Engineer: The target is a transcriptional regulatory protein from Lactobacillales, possibly just one domain of it: AATNILIVEDDPMVQFIHRNYLEKIGTFDTIYSSETIADAKKLLASRSIQLVLLAIRLKDGNGIDFLTDLRRTKQTVDVILITAANEVNIVNDALHLGVIDYLIKPFTLERFEKSIQRYRTK

The starting binder is a nanobody: QLQLVESGGGLVQAGGSMRLSCAASGSISGYMMGWHRQAPGKQRELVAAISSRGHEYDDSVKGRFTISRDNTKNTVYLQMNSLKVEDTAVYYCARPHERIIYEWAYWGQGTQVTVSS

Structure prediction before any mutation:
């Protein structure tokens, strides 16, 4: 089935890299992008989005706080966290919020595909 | 095995322009390519990237730099306009690792760009 993805990442170069690899996988319908939490919230309210790739540090706040807000407002969108190695402790504290997976940069294409597969087979 | 050779660097006055070239020893078609730079005492940073679907720039160079490529010549270009002293750096052309995301596997030797005031 078609899946619409939202990339939430404040660095446009990192977004470009993510989009490049998502397009190589080739099974997604629409790939949305947001550099801020505020824009991400607008997109989630106005578009059909099934999977969010979420960075921890963003220009307008913390991605974990954003995830907390999503769960508080009963948004059930599936989330994969993408994090740096020095953010792993923060991610561990946030796993109770219901994420499909978390990926520590750098990671292999195979590892990335496994995260997508977890979403597809859940 | 893939070799990348940068050229076109040198000394230029602030406000000036310069075009860098990156010649590849093999095909770059189908691959993302990037220009990185490393200023003295700074970490290497990606400033421009190009793929079959488009291009993107770091905010510090957006509007001033243009990345392009000629797949028939296996060459990537970086046109740099309105150069500033802070653009002084060694510029590297790179192609990403095929299987490790966020890693770059093939690098050129770099070409020095020095912008004088």
């Amino acid at each position: 089935a078609a899946t619409n993805i939202l990339i939430v990442e404040d660095d446009p170069m990192v977004q470009f890299i993510h989009r490049n690899y998502l397009e190589k996988i080739g099974t997604f319908d629409t790939i949305y992008s947001s550099e801020t939490i505020a824009d991400a919230k607008k997109l989630l309210a106005s578009r059909s989005i099934q999977l969010v790739l979420l960075a921890i540090r963003l220009k307008d706040g913390n991605g974990i706080d954003f995830l907390t807000d999503l769960r508080r407002t009963k948004q059930t969108v599936d989330v994969i966290l993408i994090t740096a190695a020095n953010e792993v402790n923060i991610v561990n504290d946030a796993l109770h919020l219901g994420v499909i997976d978390y990926l520590i940069k750098p990671f292999t294409l195979e590892r990335f595909e496994k995260s997508i597969q977890r979403y597809r087979t859940k | 095995q893939l070799q990348l050779v940068e050229s076109g660097g040198g000394l230029v006055q602030a406000g000036g322009s310069m075009r860098l070239s990156c010649a590849a020893s093999g095909s770059i078609s189908g691959y993302m390519m990037g220009w990185h730079r490393q200023a003295p005492g700074k970490q290497r940073e990606l400033v421009a990237a190009i793929s079959s679907r488009g291009h993107e720039y770091d905010d510090s160079v957006k509007g001033r730099f243009t990345i392009s490529r000629d797949n028939t010549k296996n060459t990537v270009y970086l046109q740099m306009n309105s150069l500033k002293v802070e653009d002084t750096a060694v510029y590297y052309c790179a192609r990403p690792h095929e299987r490790i995301i966020y890693e770059w596997a093939y690098w050129g030797q770099g070409t020095q760009v020095t912008v004088s005031s």

How does it sit on the target?

Analyst: All structures and binding effects here are computed predictions, not laboratory measurements. Numbering runs sequentially along each chain, without an antibody scheme.

The binder covers a helical surface and a neighbouring loop. Its M32 in CDR1 and A49, S51 and E56 in CDR2 gather around target F16. Framework L46 meets target M13, and R53 forms a salt bridge with target E23. In CDR3, I101 lies among target Y21, F107, L109 and F112, while Y102 reaches target H18 and its surroundings.

Engineer: Would the binder's Y102S variant be a stronger or a weaker candidate?

Analyst: Neither; it is predicted to be equivalent. The tyrosine rests against target V14, I17, H18, K105 and F107 and hydrogen-bonds to H18. Serine touches only target P106, so the ring seems dispensable despite its broad contact. The start remains the running best.

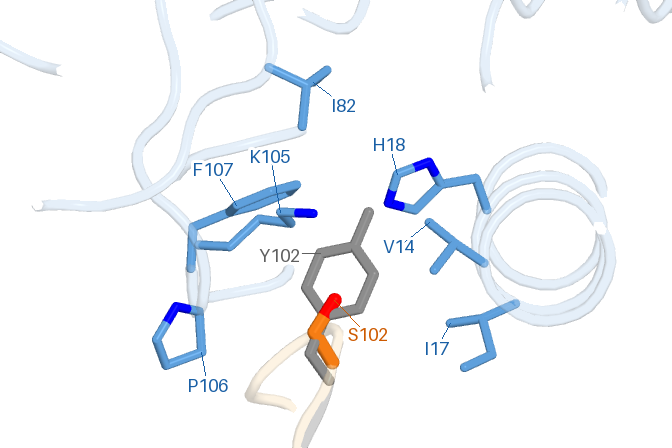
Y102S near target H18, K105 and P106, with the old side chain gray, the new one orange and target residues blue. These views use one predicted model apiece and draw its polar contacts as dashes; the text counts only contacts that most of the models share.

Engineer: Does Y102L leave binding intact?

Analyst: Yes, essentially untouched in the prediction. Leucine keeps target V14, I17, H18 and K105 but gives up F107 and the hydrogen bond, while binder I100 picks up target P106. An aromatic ring again looks optional. The edit is not kept.

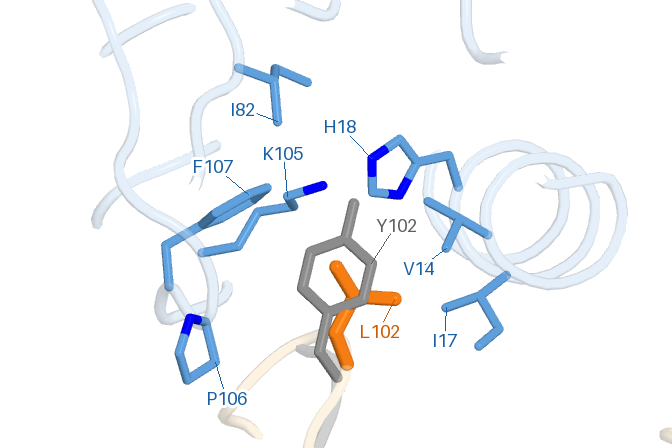
Y102L beside target V14, I17, H18 and K105.

Engineer: Tell me whether I101Y affects binding.

Analyst: It seems to: predicted binding weakens, so I101 stays. Isoleucine fits among hydrophobic target side chains while its backbone hydrogen-bonds to that of target F107. With tyrosine, the binder cannot be placed reliably. The larger, polar-tipped ring probably suits that space poorly.

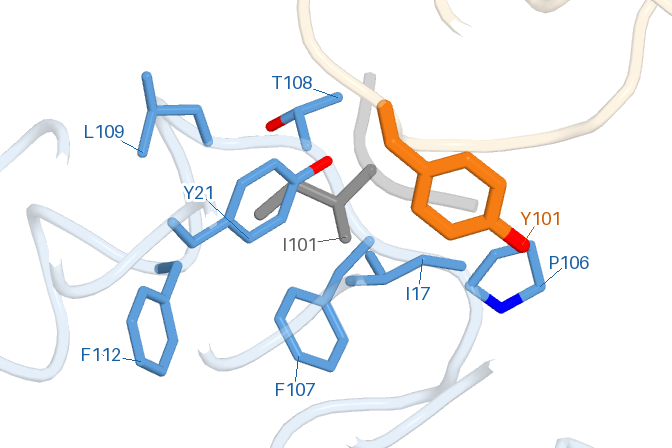
I101Y among target Y21, F107, L109 and F112.

Engineer: Does M32L+H55T help or hurt?

Analyst: Neither, as modelled. Leucine preserves methionine's hydrophobic contact with target F16 and I17 and adds N20. Position 55, in CDR2, only grazes target F16 as either histidine or threonine. Neither edit is carried forward.

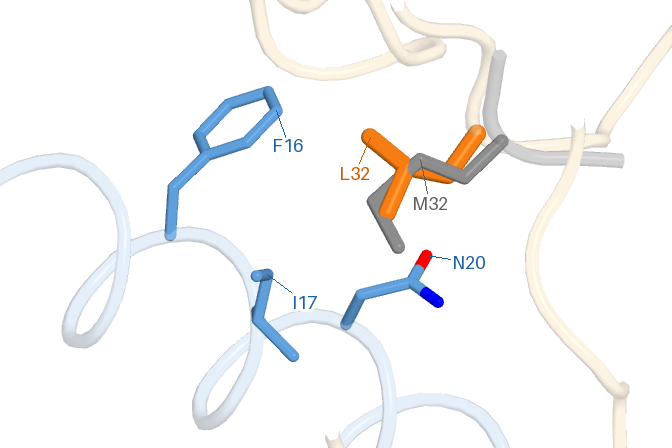
M32L beside target F16, I17 and N20.

Engineer: Could M32Q weaken the interaction?

Analyst: Yes, it is predicted to weaken it greatly, and it is dropped. No dependable binding arrangement emerges. Glutamine is about as long as methionine, so the likely trouble is its polar amide, which would shed water to lie against nonpolar target F16 and I17.

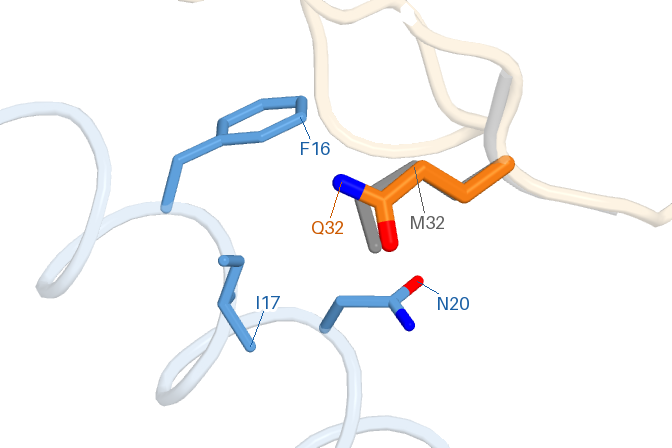
M32Q laid onto the earlier design's pose, near target F16, I17 and N20.

Engineer: Is M32L alone deleterious to binding?

Analyst: No, it is computed to be neutral. Leucine retains target F16 but loses I17, and the backbone hydrogen bond between binder H97 and target Y21 disappears. Taken together, the position 32 designs suggest that hydrophobic character matters more than exact shape. The start is still the running best.

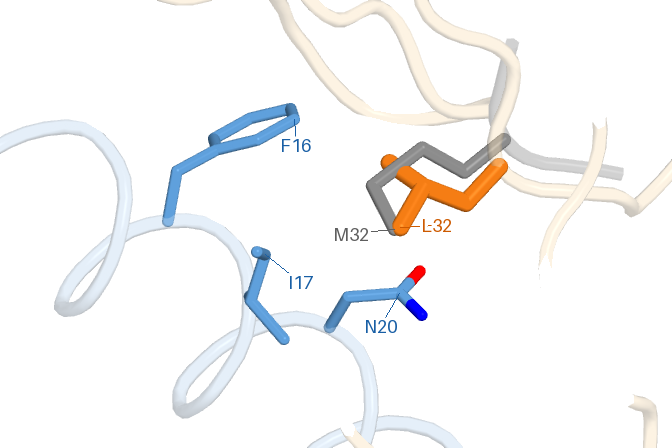
M32L with target F16, I17 and N20.

Engineer: Would H97S make a stronger or a weaker candidate?

Analyst: Stronger, the prediction says, and it becomes the running best. This CDR3 position has a backbone hydrogen bond to target Y21 before and after, and binder Y102 loses contact with target V14. Those contacts do not explain the gain; perhaps a smaller side chain lets the loop settle more easily.

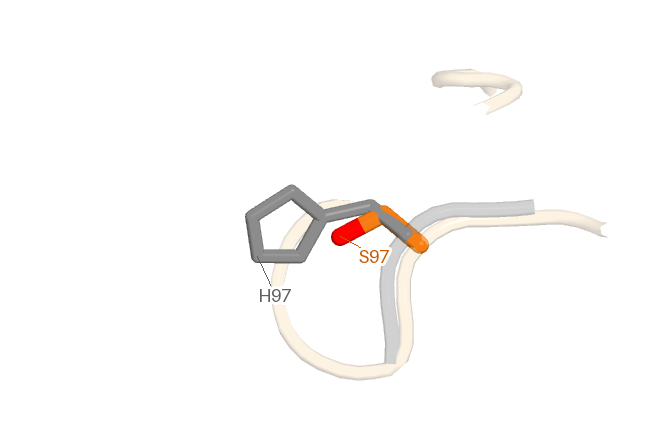
H97S, with no target residue close enough to be drawn.

Engineer: With S97 in place, does H55N leave binding intact?

Analyst: Yes, predicted binding is about the same. Asparagine skims target F16 much as histidine does, which fits a position at the rim of the interface. H55 stays.

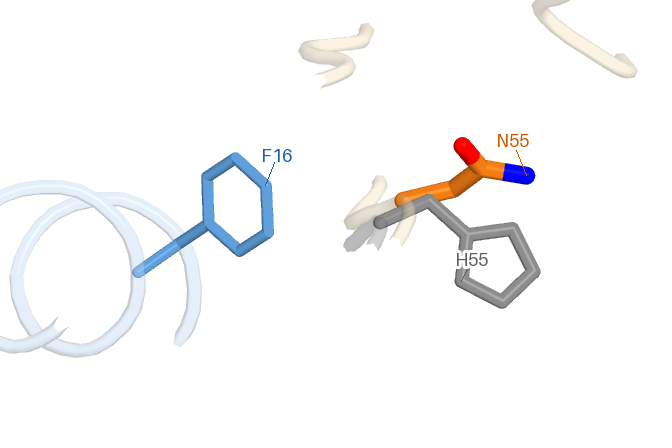
H55N next to target F16.

Engineer: Tell me whether I101P changes how the binder holds the target.

Analyst: It seems to: modelled binding weakens sharply, with no trustworthy placement. In the running best, I101 contacts target Y21, F107, T108, L109 and F112. Proline has less reach, restricts the backbone and lacks an amide hydrogen, so it may spoil both that packing and the backbone pairing with target F107. I101 is retained.

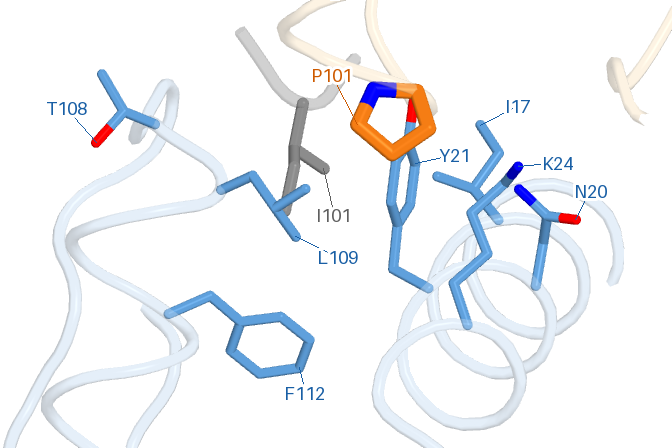
I101P laid onto the earlier design's pose, near target Y21, L109 and F112.

Engineer: Does S51P+E56R help or hurt?

Analyst: It hurts badly in the prediction, leaving the complex uncertain, and both edits are discarded. Binder S51 lies against target F16, and E56 against P12, M13 and F16. Proline could distort CDR2, while arginine reverses a charge and adds length. Either or both could be responsible.

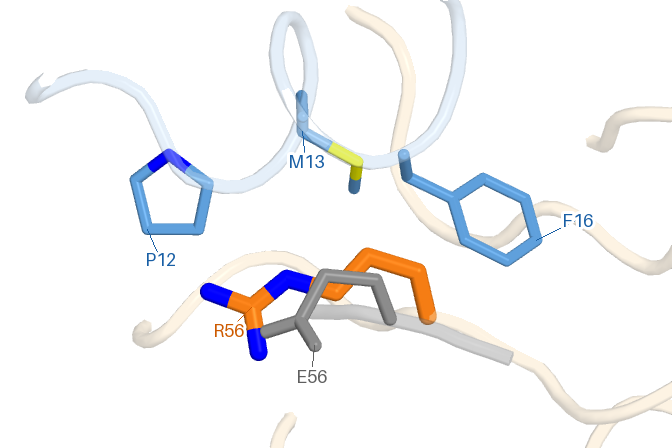
E56R beside target P12, M13 and F16.

Engineer: Could H55T+I100N weaken the interaction?

Analyst: Yes, a large loss is expected, and the pair is not kept. Binder H55 only brushes target F16, and I100 in CDR3 only brushes P106, F107 and T108. The variant has no reliable pose, so contacts explain little. Since H55T was tolerated alongside M32L, suspicion falls on I100N, perhaps through loop shape, but no design isolates it.

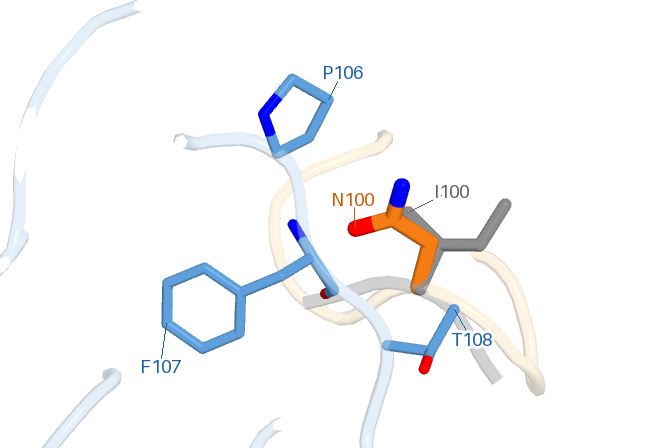
I100N near target P106, F107 and T108.

Engineer: Is S51W deleterious?

Analyst: Yes, it is predicted to be, so S51 stays. Tryptophan extends serine's contact with target F16 to N20 and Y21. However, binder M32 loses the contact with target N20 that it has in the running best, and S97 loses its backbone hydrogen bond to target Y21. The bulky ring apparently gains its contacts at its neighbours' expense.

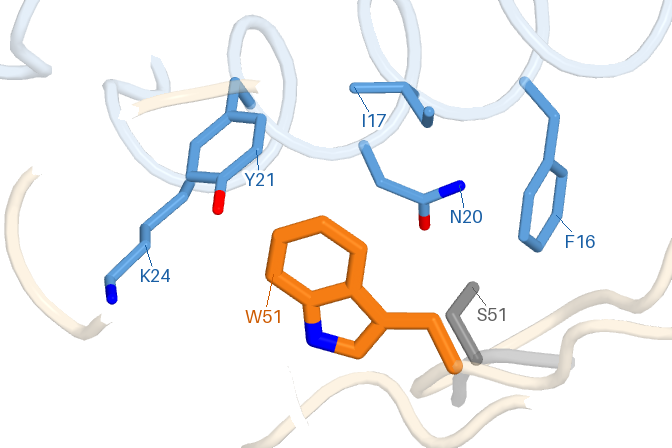
S51W among target F16, N20 and Y21.

Engineer: Would G30D+Y102M be a stronger or a weaker candidate?

Analyst: Far weaker, as computed, with no convincing pose, and neither edit is kept. Binder G30 in CDR1 lightly touches target K24, while Y102 here contacts I17, H18, K105, P106 and F107. Methionine cannot reproduce tyrosine's hydrogen bond to H18, but serine and leucine did without it. That points tentatively to G30D, since glycine may allow a backbone shape or close approach that aspartate cannot.

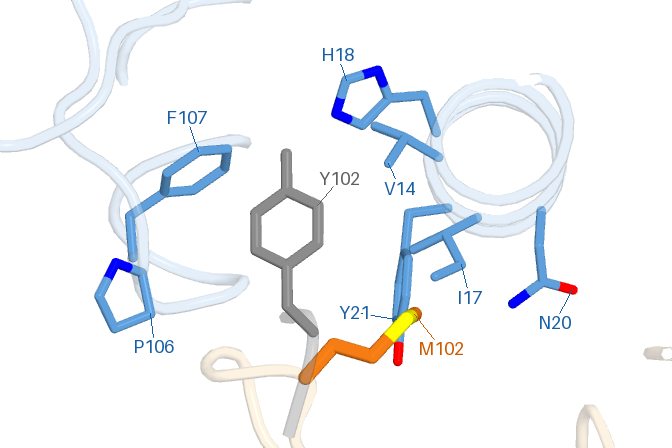
Y102M laid onto the earlier design's pose, near target I17, H18 and F107.

Engineer: Does R99E leave binding intact?

Analyst: Yes, the model shows essentially no change. Either residue at this CDR3 position hydrogen-bonds to target L109 backbone to backbone, which probably explains why reversing the charge matters so little. The running best keeps R99.

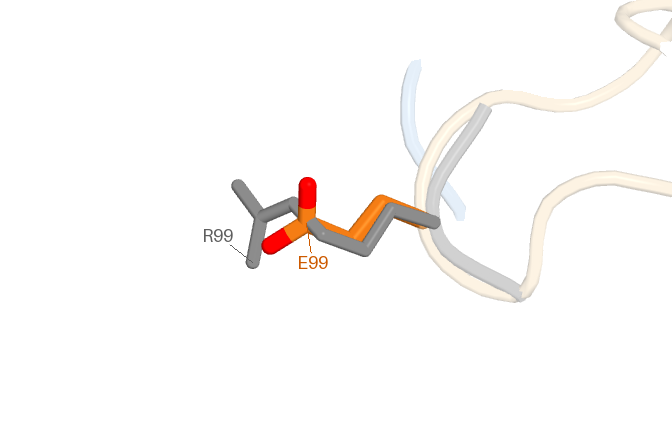
R99E, with no target residue near enough to be shown.

Engineer: Tell me whether A49E affects binding.

Analyst: It seems to: predicted binding falls steeply, and the binder finds no well-defined position. Alanine's methyl group sits against target F16. Glutamate would likely crowd that ring and bury a charge beside it. A49 stays.

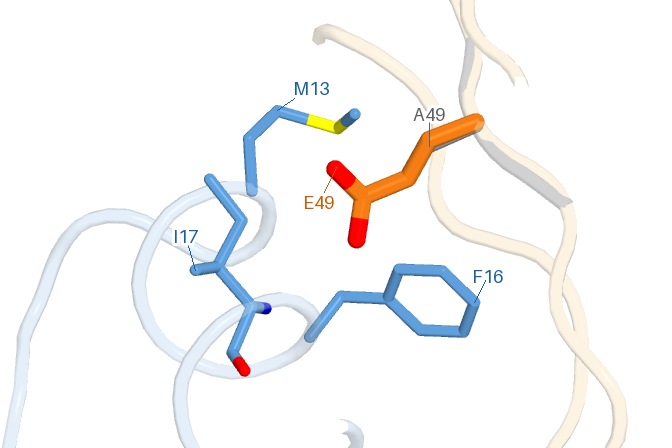
A49E laid onto the earlier design's pose, near target M13, F16 and I17.

Engineer: Does P96L help or hurt?

Analyst: It helps greatly in the prediction and joins H97S in the running best. Proline at this CDR3 position hardly reaches target Y21, whereas leucine presses against both I17 and Y21. Binder E98 also gains contact and a salt bridge with target K24, though S51 eases away from target F16. Leucine plausibly covers an underused hydrophobic patch, and removing proline may free the loop to adjust.

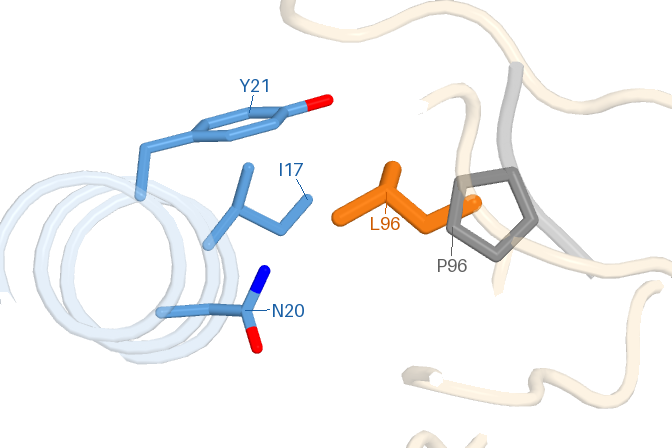
P96L beside target I17, N20 and Y21.

Engineer: Could S51N+Y102D weaken the interaction?

Analyst: Unlikely; it is predicted to strengthen it, and both edits enter the running best. Where serine only skirted target F16 and N20, asparagine rests on F16 and hydrogen-bonds to N20. Aspartate gives up tyrosine's packing but still hydrogen-bonds to target H18, adding a salt bridge with K105 and a backbone hydrogen bond to Y21. Binder W104 gains target I17, while I101 loses target T108. Both new residues appear to find suitable polar partners, but their contributions cannot be separated.

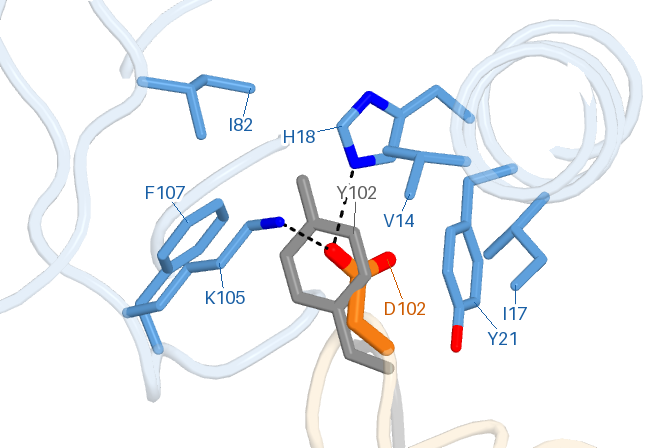
Y102D among target H18, Y21 and K105.

Engineer: Is N51Q deleterious to binding?

Analyst: Yes, as modelled, so N51 stays. Glutamine still meets target F16 but loses the hydrogen bond to N20, and binder R53 loses its contact and salt bridge with target E23. The extra methylene probably misplaces the amide and shifts CDR2.

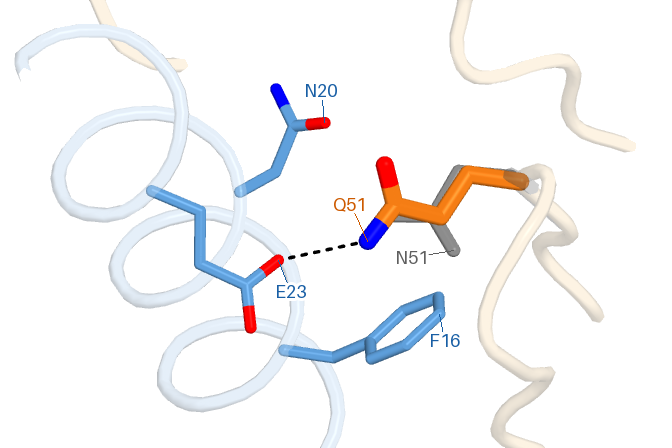
N51Q near target F16, N20 and E23.

Engineer: Which design comes out best overall?

Analyst: The one carrying S51N+P96L+H97S+Y102D. It is predicted to bind far better than the start, with a confidently modelled interface. Its sequence is: QLQLVESGGGLVQAGGSMRLSCAASGSISGYMMGWHRQAPGKQRELVAAINSRGHEYDDSVKGRFTISRDNTKNTVYLQMNSLKVEDTAVYYCARLSERIIDEWAYWGQGTQVTVSS

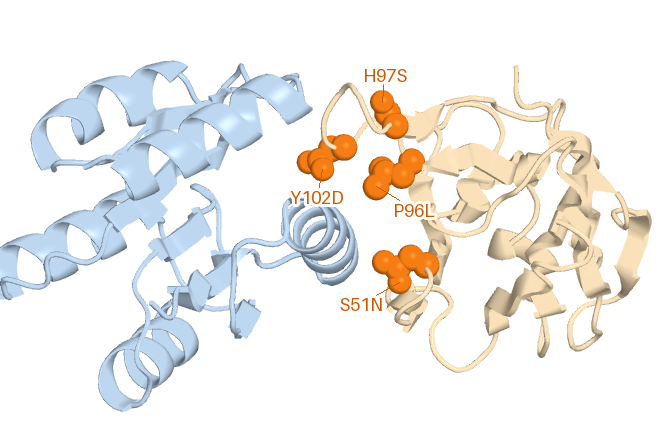
The whole final complex, with the target pale blue, the binder pale orange and side chains that differ from the start as orange spheres.

Engineer: So what does this target want from a binder?

Analyst: The predictions favor closely fitting nonpolar side chains at the centre. That means binder A49 and methionine or leucine at 32 against target F16, L96 over target I17 and Y21, and I101 among target Y21, F107, L109 and F112. The binder's backbone at 99 and 101 pairs with target L109 and F107, and serine is preferred to histidine at 97, for unclear reasons.

Around that centre, they favor matched polar partners: binder N51 with target N20, R53 with target E23, E98 with target K24, and D102 with target H18 and K105. Binder positions 55, 99 and 102 tolerate the single edits tried.

They argue against glutamine at 32, glutamate at 49, tryptophan or glutamine at 51, and tyrosine or proline at 101. G30D, I100N, S51P and E56R also deserve caution, though each appears only in a pair. A larger side chain seems worthwhile only if it fits without costing its neighbours their hydrogen bonds and salt bridges.